Walking a nanobody across an HD-GYP domain, one mutation at a time

Target, HD-GYP domain-containing protein (unclassified Nitrospirota): MDGSIGHGKVVALLSFAVATMLGMSESDKRELLLASFLADIGKQIVPYHLLNRKGRLATGEFETVKKHALESAKILRTMGYDSEALTETVLHSHESYDGSGYPDGLAGEKIPIGARILVVMDAYDALTSWRPYREPWERHAAFDEIRRGAAKGMYDPKVVQALGSLLT
Starting binder, a nanobody, each chain numbered straight along its sequence: QVKLQQSGGGLVQPGGSLRLSCAASESIFRIGAMGWYRQAPGNQRELVATISIRGGTLYADSVKGRFTISRDNAKNTVYLQMNNLEPGDTAVYYCNLKRRLGEIGSFEYWGQGTQVTVSS

The two are predicted to dock like this:
Amino acid sequence: MDGSIGHGKVVALLSFAVATMLGMSESDKRELLLASFLADIGKQIVPYHLLNRKGRLATGEFETVKKHALESAKILRTMGYDSEALTETVLHSHESYDGSGYPDGLAGEKIPIGARILVVMDAYDALTSWRPYREPWERHAAFDEIRRGAAKGMYDPKVVQALGSLLT
Amino acid sequence: QVKLQQSGGGLVQPGGSLRLSCAASESIFRIGAMGWYRQAPGNQRELVATISIRGGTLYADSVKGRFTISRDNAKNTVYLQMNNLEPGDTAVYYCNLKRRLGEIGSFEYWGQGTQVTVSS
């Protein structure tokens, strides 16, 4: 195929395959994909400069950033999406496996499996997508960067292992 | 500027115990995850244990059941209790304070390192 499947479709297919390898039900996989499109709906309430700022945030600024995850989950509920799997995945889609993420600082398997998958796949997508002033990474280079992140505790190693087996 | 001051460490025989401490200079400790990493000569720095701001813990498989991480938010201090030490635990241990905000807006601070040596 010369390019009839766009980059976003490839990432979605890989995400679905990873979810399958980790034993997610068909219903949960569909909710995972929906969550991937809806996870950041609440970002519009966070000032742009806080989302793009490097370095230390004051406590009040950090609480403002955390609000976007909470608002995304609230928006889904008001739209009638009351599935716990979907809303928990969206709420925790910014948690880091080592507990350094937000909003709740969940660590390890306390993070919903869908959120653990989304964190890895968002990283893969970001590395392999075209960006202004940066060429996309090749698949294996992107995966090597993700593997280094897993070694530092950023990602669930089982999710990374599943992705790796699909990219070989 | 956030400073992480480590203490503890030293030489111990196999089967022994050590306790590492890491004190943060500022209350930012309470809005980040704390962790311990180690680096043996010739190796990359690897995760040992982390503890989130809400007390959730994560351990490397090689240390589960032997090491315990804890935090004292009143003292801005994280601890690593290391029991039943093995020669493979010999490394420089680094305290870490970090917070992730997706791909943008994270911070990470490291302590100075503390040598732990396990030898007969």
């Amino acid at each position: 195929m010369d390019g009839s499947i766009g980059h976003g479709k490839v990432v979605a297919l890989l995400s679905f395959a990873v979810a399958t390898m980790l034993g997610m039900s068909e219903s949960d996989k569909r909710e995972l994909l929906l969550a991937s499109f809806l996870a950041d709906i609440g970002k519009q309430i966070v000032p742009y400069h806080l989302l793009n700022r490097k370095g230390r945030l004051a406590t009040g600024e950090f609480e403002t950033v955390k609000k976007h995850a909470l608002e995304s989950a609230k928006i889904l509920r008001t739209m009638g999406y009351d599935s716990e799997a979907l809303t928990e995945t969206v709420l925790h889609s910014h948690e880091s496996y080592d507990g350094s993420g937000y909003p709740d600082g969940l660590a390890g398997e306390k993070i919903p499996i869908g959120a653990r998958i989304l964190v890895v796949m968002d990283a893969y997508d970001a590395l392999t997508s075209w960006r202004p002033y940066r060429e996309p990474w090749e698949r294996h280079a992107a995966f090597d960067e993700i593997r280094r992140g897993a070694a530092k505790g950023m990602y669930d190693p089982k999710v990374v292992q599943a992705l790796g087996s699909l990219l070989t | 500027q956030v400073k992480l001051q480590q203490s503890g460490g030293g030489l111990v025989q196999p089967g022994g115990s050590l306790r590492l401490s890491c004190a943060a200079s500022e209350s930012i400790f309470r809005i980040g995850a704390m962790g311990w990493y180690r680096q043996a000569p010739g190796n990359q720095r690897e995760l040992v244990a982390t503890i989130s701001i809400r007390g959730g813990t994560l351990y490397a498989d090689s240390v589960k059941g032997r090491f315990t991480i804890s935090r004292d938010n009143a003292k801005n201090t994280v601890y690593l209790q290391m029991n039943n030490l093995e020669p493979g635990d010999t490394a420089v241990y680094y305290c870490n304070l970090k917070r992730r905000l997706g791909e943008i807006g994270s911070f990470e601070y490291w302590g100075q390192g503390t040598q732990v040596t396990v030898s007969s």

Everything said here about structure and binding comes from computational prediction; none of it has been measured in a laboratory.

1. It is through A33K and K98H together that the binder is modified, and its predicted affinity for the target falls sharply. The starting design remains the current lead. In that lead, the binder's Ala33, in CDR1, rests against the target's Ser100. The binder's Lys98, in CDR3, forms a salt bridge with the target's Asp98 and also touches Ser100. The variant gives no reliable placement on the target, so there are no new contacts to read. Histidine is shorter than lysine and mostly uncharged at neutral pH, so a weakened pairing with Asp98 may contribute, but this step cannot separate the two mutations.

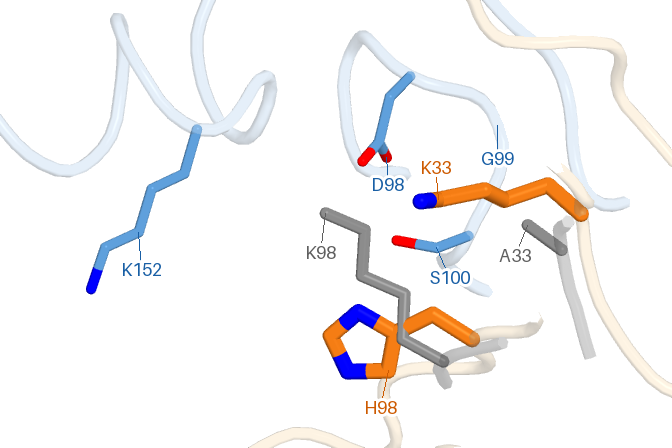
Close-up of A33K and K98H, with the old side chains in gray, the new ones in orange and the target's Asp98, Gly99, Ser100 and Lys152 in blue. Each close-up shows one of several predicted models, with close polar atoms joined by dashes; only those that persist from model to model count as bonds in the text.

2. Look next at R100K, in CDR3. The predicted call is that it does almost nothing to binding, and the current lead stays. The binder's Arg100 pairs backbone to backbone with the target's Ser100, while also touching Ser100 and Met154. Lys100 keeps the backbone pairing and the Ser100 contact but loses Met154. A likely reason for the small effect is that the backbone pairing survives a change of side chain, and lysine also preserves the positive charge.

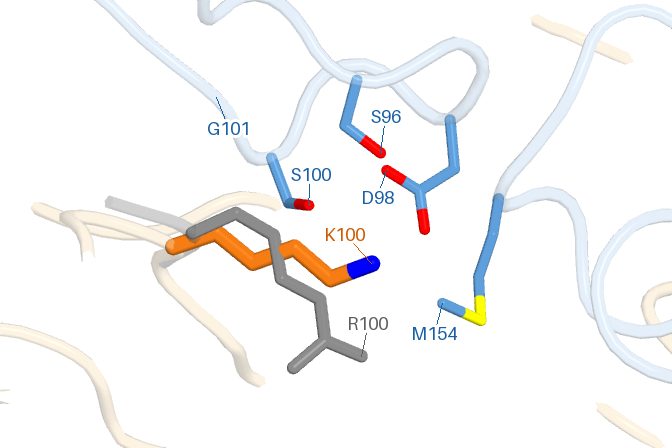
Close-up of R100K beside the target's Ser96, Asp98, Ser100, Gly101 and Met154.

3. The variant carrying E26Y and K98H is predicted to lose a great deal of affinity, so it is set aside. In the current lead, the binder's Glu26, in CDR1, forms a salt bridge with the target's Arg56, and Lys98 forms the one with Asp98. Tyrosine carries no charge to offer Arg56, and histidine is a poor substitute for lysine opposite Asp98. Again the model finds no dependable pose. Losing one or both charge pairs is a plausible cause, though which matters more is unresolved. K98H has now appeared in two steep losses, each time with a partner.

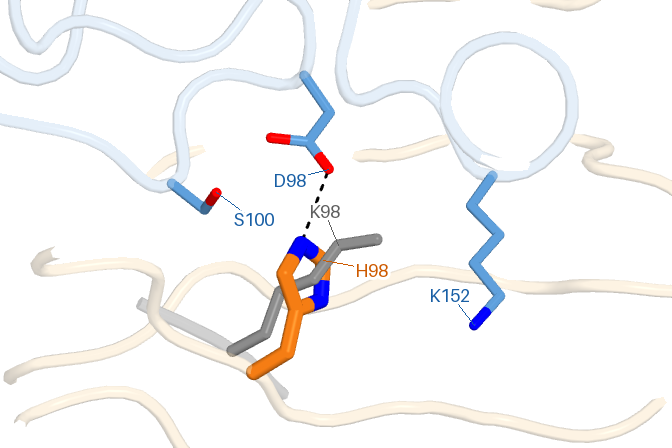
Close-up of K98H beside the target's Asp98, Ser100 and Lys152.

4. With I31Y and R100S the binder changes in CDR1 and CDR3 at once, and its predicted affinity holds about steady. The lead is unchanged. The binder's Ile31 had been lying against the target's Phe62; Tyr31 instead touches Thr59 and hydrogen-bonds to it. Ser100 keeps the backbone pairing with the target's Ser100 and adds a side-chain hydrogen bond to the same residue, while the Met154 contact disappears. The new polar contacts may offset the lost ones, but a small gain from one mutation could also be hiding a small loss from the other.

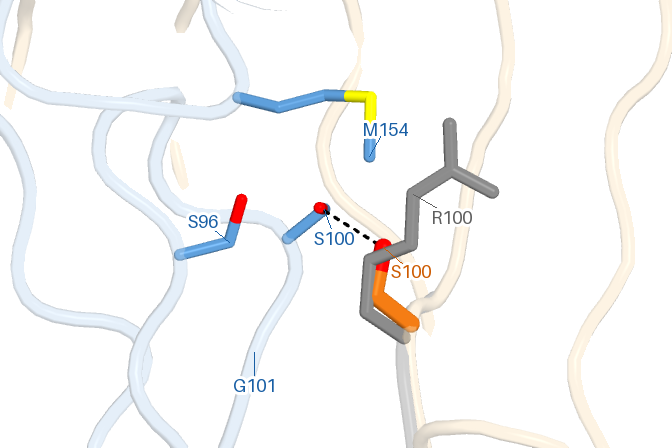
Close-up of R100S beside the target's Ser96, Ser100, Gly101 and Met154.

5. Now consider L58F with I104V. The predicted call is a large reduction in binding, and the lead stays where it was. The binder's Leu58, in CDR2, touches the target's Tyr97; Ile104, in CDR3, touches Leu51 and Asn52. Both replacements are still hydrophobic, one larger and one slightly smaller, so this is a severe result for modest chemistry. No trustworthy pose emerges, and the old contacts do not explain the size of the drop or assign it to either position.

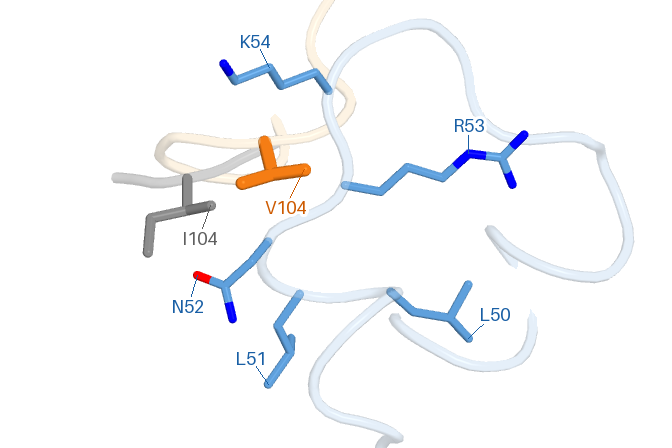
Close-up of I104V beside the target's Leu50, Leu51, Asn52, Arg53 and Lys54.

6. The T50I variant of the binder is predicted to lose much of its affinity, and it is not carried forward. This is a single mutation, so the effect belongs to position 50. The binder's Thr50, in CDR2, touches the target's Asp98, and its side chain hydrogen-bonds to that residue's backbone. Isoleucine is similarly compact but has no polar group in its side chain. The loss of that hydrogen bond is the likeliest explanation, although the variant has no settled pose in which to check it.

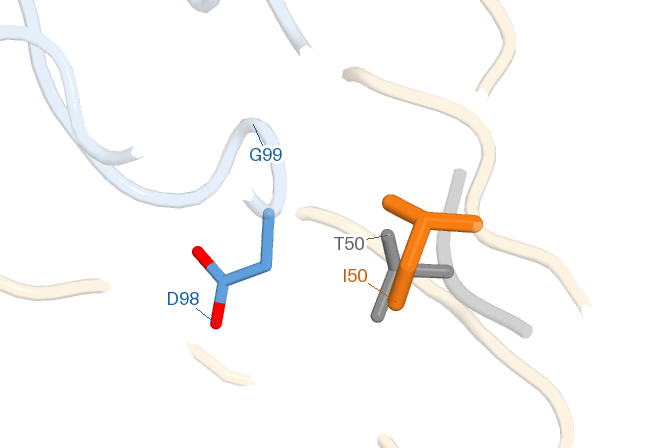
Close-up of T50I beside the target's Asp98 and Gly99.

7. It is through I31L and L58Y that the binder is modified this time, and its predicted affinity drops heavily. The lead is kept. The binder's Ile31 touches the target's Phe62, and its Leu58 touches Tyr97. Position 31 accepted a tyrosine in step 4, alongside R100S, whereas position 58 has now been altered in two failing pairs. That casts some suspicion on replacing Leu58 with an aromatic residue, but neither pair isolates it. With no firm pose for the variant, the contacts do not settle the matter.

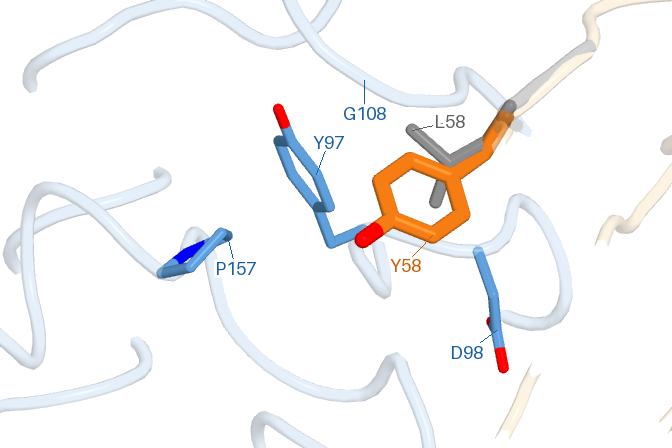
Close-up of L58Y beside the target's Tyr97, Asp98, Gly108 and Pro157.

8. Next come R54K and G56S, both in CDR2. The predicted call is that they enhance binding, and this double variant becomes the current lead. The binder's Lys54 keeps what Arg54 had: a salt bridge and contact with the target's Asp104. At position 56, glycine had only a fleeting contact with Ala107; Ser56 touches Leu106 and hydrogen-bonds to the backbone of Ala107. One contact, from the binder's Ile104 to Leu51, is lost. The new polar side chain at 56 is a reasonable source of the gain, but the mutations arrived together and the credit stays shared.

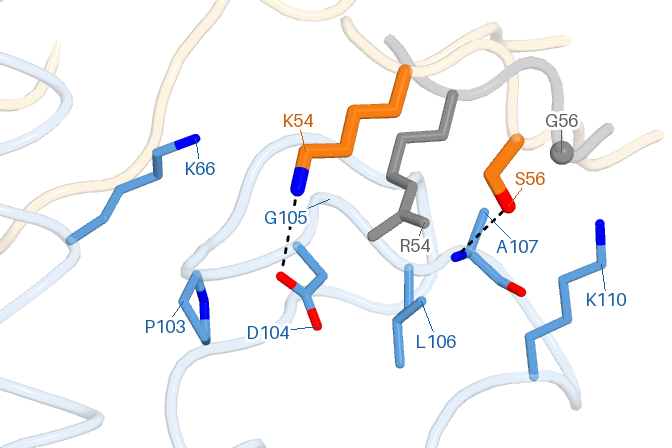
Close-up of R54K and G56S beside the target's Lys66, Pro103, Asp104, Gly105, Leu106, Ala107 and Lys110.

9. The L101Y variant is predicted to gain affinity, and it takes over as the current lead. The binder's Leu101, in CDR3, had been touching the target's Val65 and Tyr102. Tyr101 touches Leu57 and Phe62, its side chain hydrogen-bonds to the backbone of Leu57, and its own backbone hydrogen-bonds to Tyr102. Elsewhere, the binder's Ile31 reaches Arg56, Gln44 reaches Arg148, and Gly105 pairs backbone to backbone with Leu51. Tyrosine can be both greasy and polar, which may suit this spot, though the wider rearrangement could matter as much.

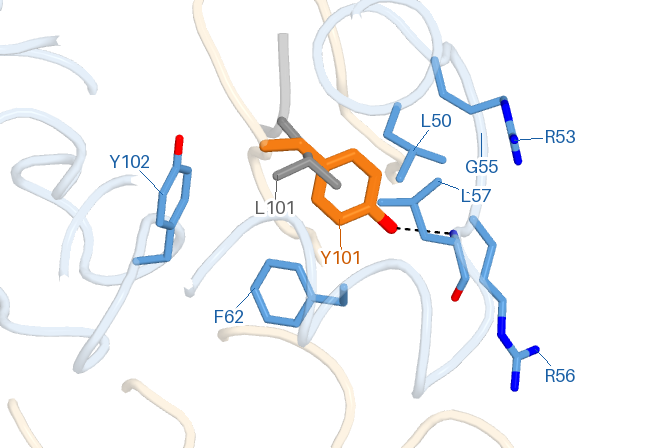
Close-up of L101Y beside the target's Leu50, Arg53, Gly55, Arg56, Leu57, Phe62 and Tyr102.

10. Through Y101A the same position is cut back to a small side chain, and the predicted affinity stays about level. The tyrosine version remains the lead. Ala101 touches the target's Phe62 and Tyr102 but gives up both hydrogen bonds made by Tyr101. The binder's Ile31 loses Arg56 and Gly105 loses its pairing with Leu51, while Arg100 gains Met154 and Ile104 trades Asn52 for Leu57. These gains may offset the losses. The tyrosine's visible contacts therefore look helpful at most, not essential.

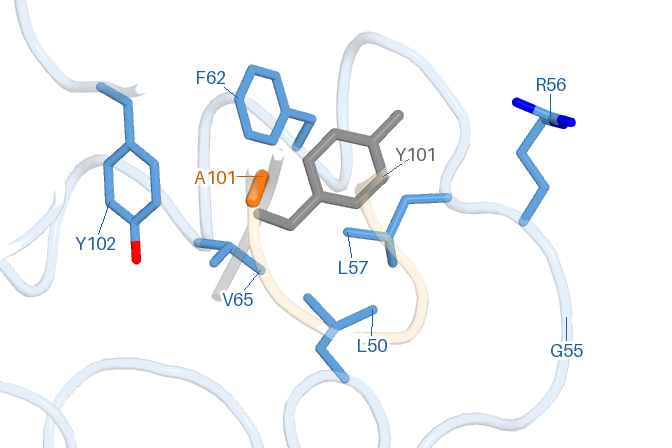
Close-up of Y101A beside the target's Leu50, Gly55, Arg56, Leu57, Phe62, Val65 and Tyr102.

11. Turn to E103P, further along CDR3. The predicted call is better binding, and the variant becomes the current lead. The binder's Glu103 had no lasting contact with the target. Pro103 settles against Asp122, Ala123 and Ala126, at the cost of the distant contact between the binder's Gln44 and Arg148. An uncharged, largely nonpolar side chain probably suits the two alanines better than glutamate does, and it also removes a negative charge from the neighborhood of Asp122.

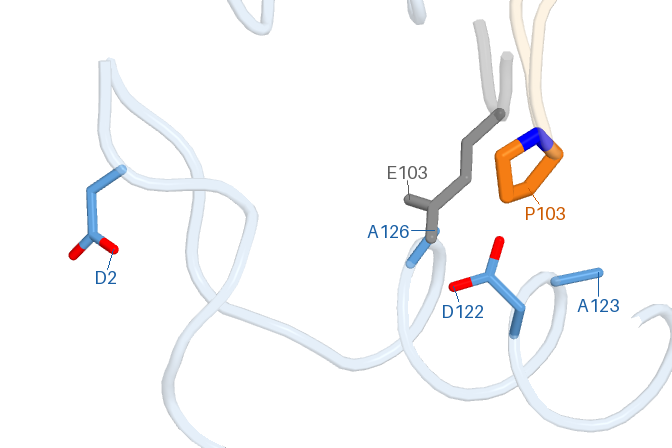
Close-up of E103P beside the target's Asp2, Asp122, Ala123 and Ala126.

12. The S52H variant of the binder is predicted to lose affinity, so the lead holds. The binder's Ser52, in CDR2, touches the target's Gly99 and Gly105 and hydrogen-bonds to the backbone of Gly105. His52 retains only the touch on Gly105. Two neighboring contacts also vanish: the binder's Leu47 with Lys152, and Ser56 with Leu106. Histidine is much bulkier than serine, and a likely reading is that this glycine-lined spot has little use for the extra size.

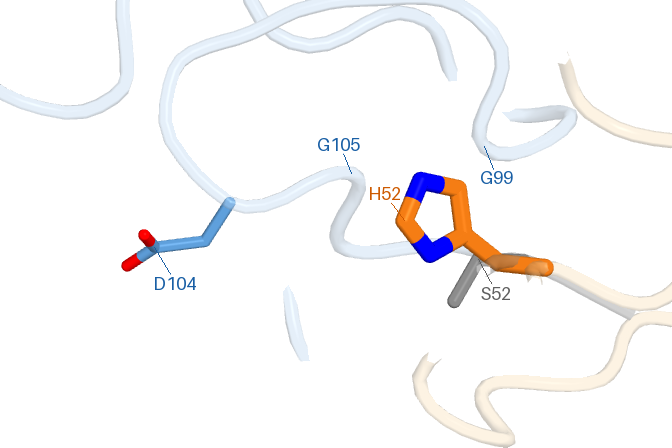
Close-up of S52H beside the target's Gly99, Asp104 and Gly105.

13. It is through Y101K that position 101 changes again, and predicted affinity is about the same as before. The lead is retained. Here the tyrosine hydrogen-bonds to the backbones of the target's Gly55 and Leu57, touches Leu57 and Phe62, and uses its own backbone to bond Tyr102. Lys101 keeps no lasting contact at all. In exchange, the binder's Lys98 hydrogen-bonds to the backbone of Lys152, and Arg100 touches His94 and bonds to its backbone. Those new contacts may compensate for contacts lost at 101 and by Ile31, Leu47 and Gly105.

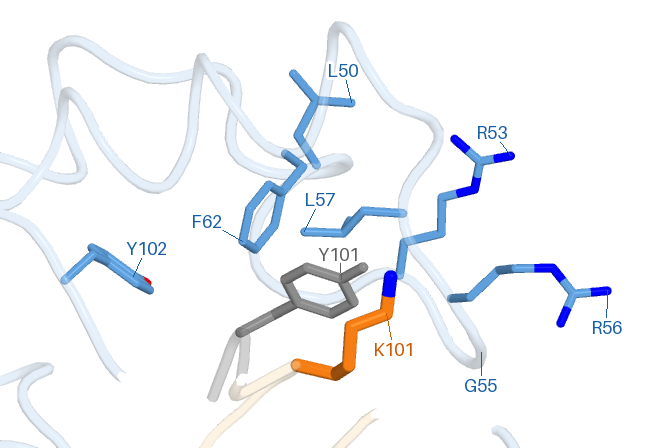
Close-up of Y101K beside the target's Leu50, Arg53, Gly55, Arg56, Leu57, Phe62 and Tyr102.

14. A33D returns to CDR1. The predicted call is a severe reduction in binding, and the lead does not move. The binder's Ala33 is a small side chain touching the target's Ser100. Aspartate is larger and negatively charged, and the variant has no pose worth interpreting. Since this mutation stands alone, the loss belongs to position 33. A plausible reason is that the spot suits something small and uncharged, which would also fit the failure of the pair containing A33K.

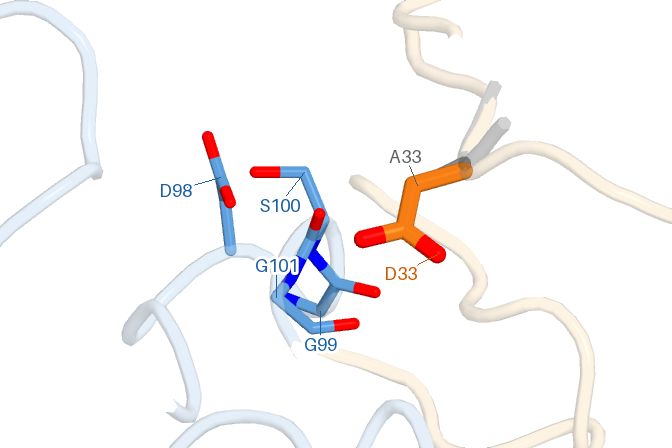
Close-up of A33D, with the variant laid onto the earlier design's pose, beside the target's Asp98, Gly99, Ser100 and Gly101.

15. The variant with R30N and K98R is predicted to gain affinity, and it becomes the current lead. The binder's residue 30, in CDR1, has no lasting contact either before or after. Arg98 keeps the salt bridge with the target's Asp98 and the touch on Ser100, then adds Met154 and a hydrogen bond to the backbone of Lys152. Nearby, the binder's Arg99 bonds to the backbone of Ser100 and Arg100 touches Ser96, while Leu47 loses Lys152. Arginine's larger, still positive side chain may explain the gain, but R30N has not been tested apart from it.

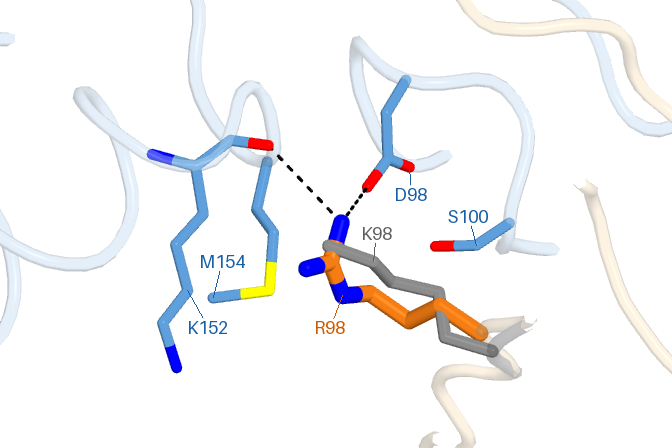
Close-up of K98R beside the target's Asp98, Ser100, Lys152 and Met154.

16. By S52P the binder is modified in CDR2 once more, and its predicted affinity falls. The lead stays. Pro52 gives up the target's Gly99 and Gly105, including the hydrogen bond to the backbone of Gly105, and touches Ala107 instead. The binder's Ser56 loses both Leu106 and its bond to Ala107, and Leu58 loses Asp98. Gains elsewhere, including a salt bridge from Glu26 to Arg56, do not make up the difference. Proline's side chain cannot replace serine's hydrogen bond, which is a likely part of the cost.

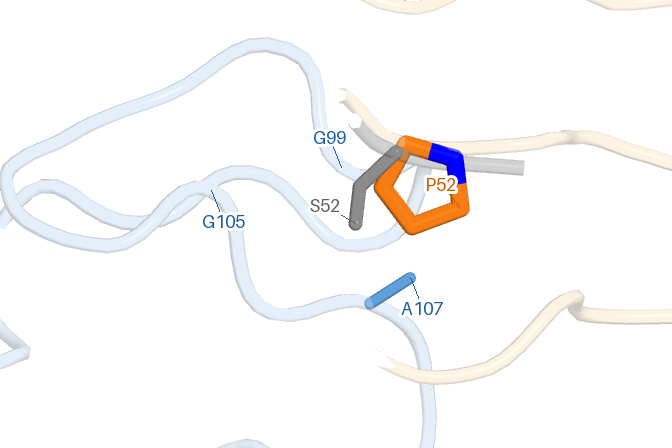
Close-up of S52P beside the target's Gly99, Gly105 and Ala107.

17. Consider Y109L, near the end of CDR3. The predicted call is essentially no change in binding, so the lead is kept. The binder's Tyr109 meets the target's Arg56 only in passing, and Leu109 has no lasting contact. The binder's Ser56 now touches Ala107 and Tyr101 reaches Leu51 and Arg53, while Arg100 loses Ser96. The simplest inference is that a side chain contributing so little can be exchanged at little cost.

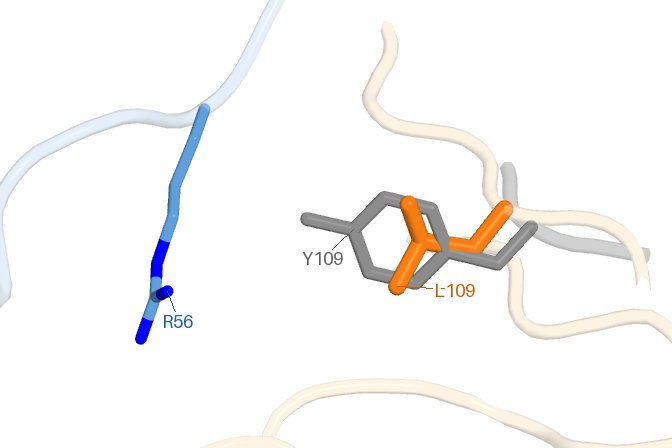
Close-up of Y109L beside the target's Arg56.

18. The R98L variant of the binder is predicted to lose affinity, and the lead is not replaced. Leu98 still touches the target's Ser100, but the salt bridge with Asp98, the Met154 contact and the bond to the backbone of Lys152 are gone. The binder's Arg100 takes over a salt bridge with Asp98 and bonds to Ser100, but lets go of Ser96 and Tyr155. Leucine has no charge for Asp98, and the stand-in from Arg100 appears to be only a partial repair.

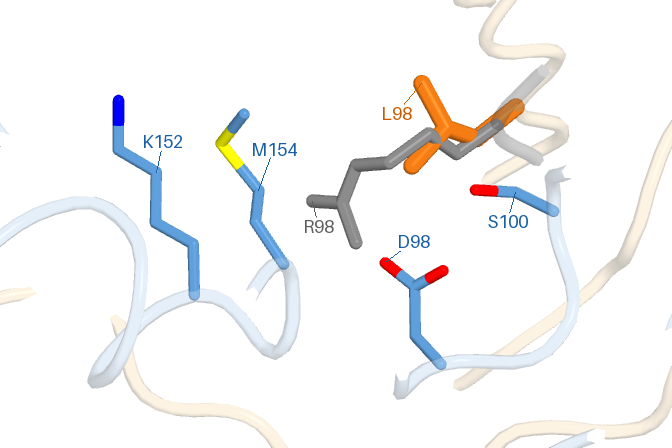
Close-up of R98L beside the target's Asp98, Ser100, Lys152 and Met154.

The overall best is the lead from step 15, which joins R30N, R54K, G56S, K98R, L101Y and E103P. It is predicted to bind far better than the starting design.

Final binder: QVKLQQSGGGLVQPGGSLRLSCAASESIFNIGAMGWYRQAPGNQRELVATISIKGSTLYADSVKGRFTISRDNAKNTVYLQMNNLEPGDTAVYYCNLRRRYGPIGSFEYWGQGTQVTVSS

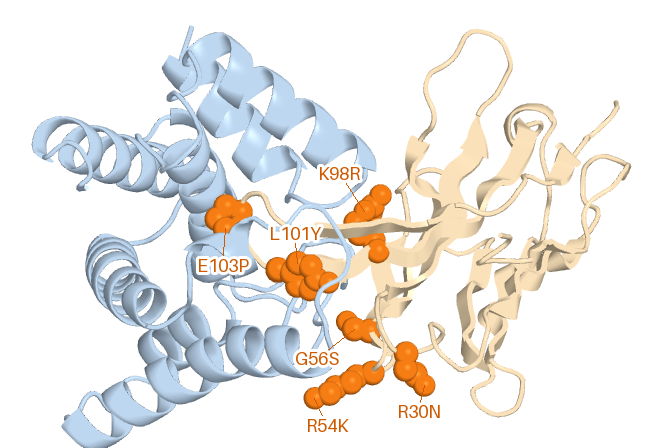
The whole final complex, with the target in pale blue, the binder in pale orange and the side chains that differ from the start as orange spheres.

What this target wants from a binder, as far as the predictions go, is a positive charge facing Asp98 and small or polar side chains around it. At binder position 98, the predictions favor arginine: leucine alone is worse, histidine appears only in failing pairs, and the gain over lysine came alongside R30N. At 50, they favor threonine, whose side chain bonds to the backbone of Asp98, over isoleucine. At 33, they favor small, uncharged alanine and warn against aspartate, and probably lysine.

In CDR2, serine at 52 is favored over histidine and proline. Serine at 56 and lysine at 54 belong to a successful pair; the lysine keeps the salt bridge to Asp104, but neither has been tested alone. Leucine at 58 is best left in place, with the caution that both aromatic replacements were tested only in pairs.

In CDR3, proline at 103 is favored against Ala123 and Ala126. Tyrosine at 101 improves on leucine, yet alanine and lysine come out about level with it, so the position is forgiving. Position 100 also tolerates change, perhaps because its backbone does much of the work, and 109 matters little. The final model also shows the binder's Tyr37 bonding to the backbone of Lys152 and its Glu108 forming a salt bridge with that same lysine. Neither was varied, so keeping them is a sensible precaution rather than a tested lesson.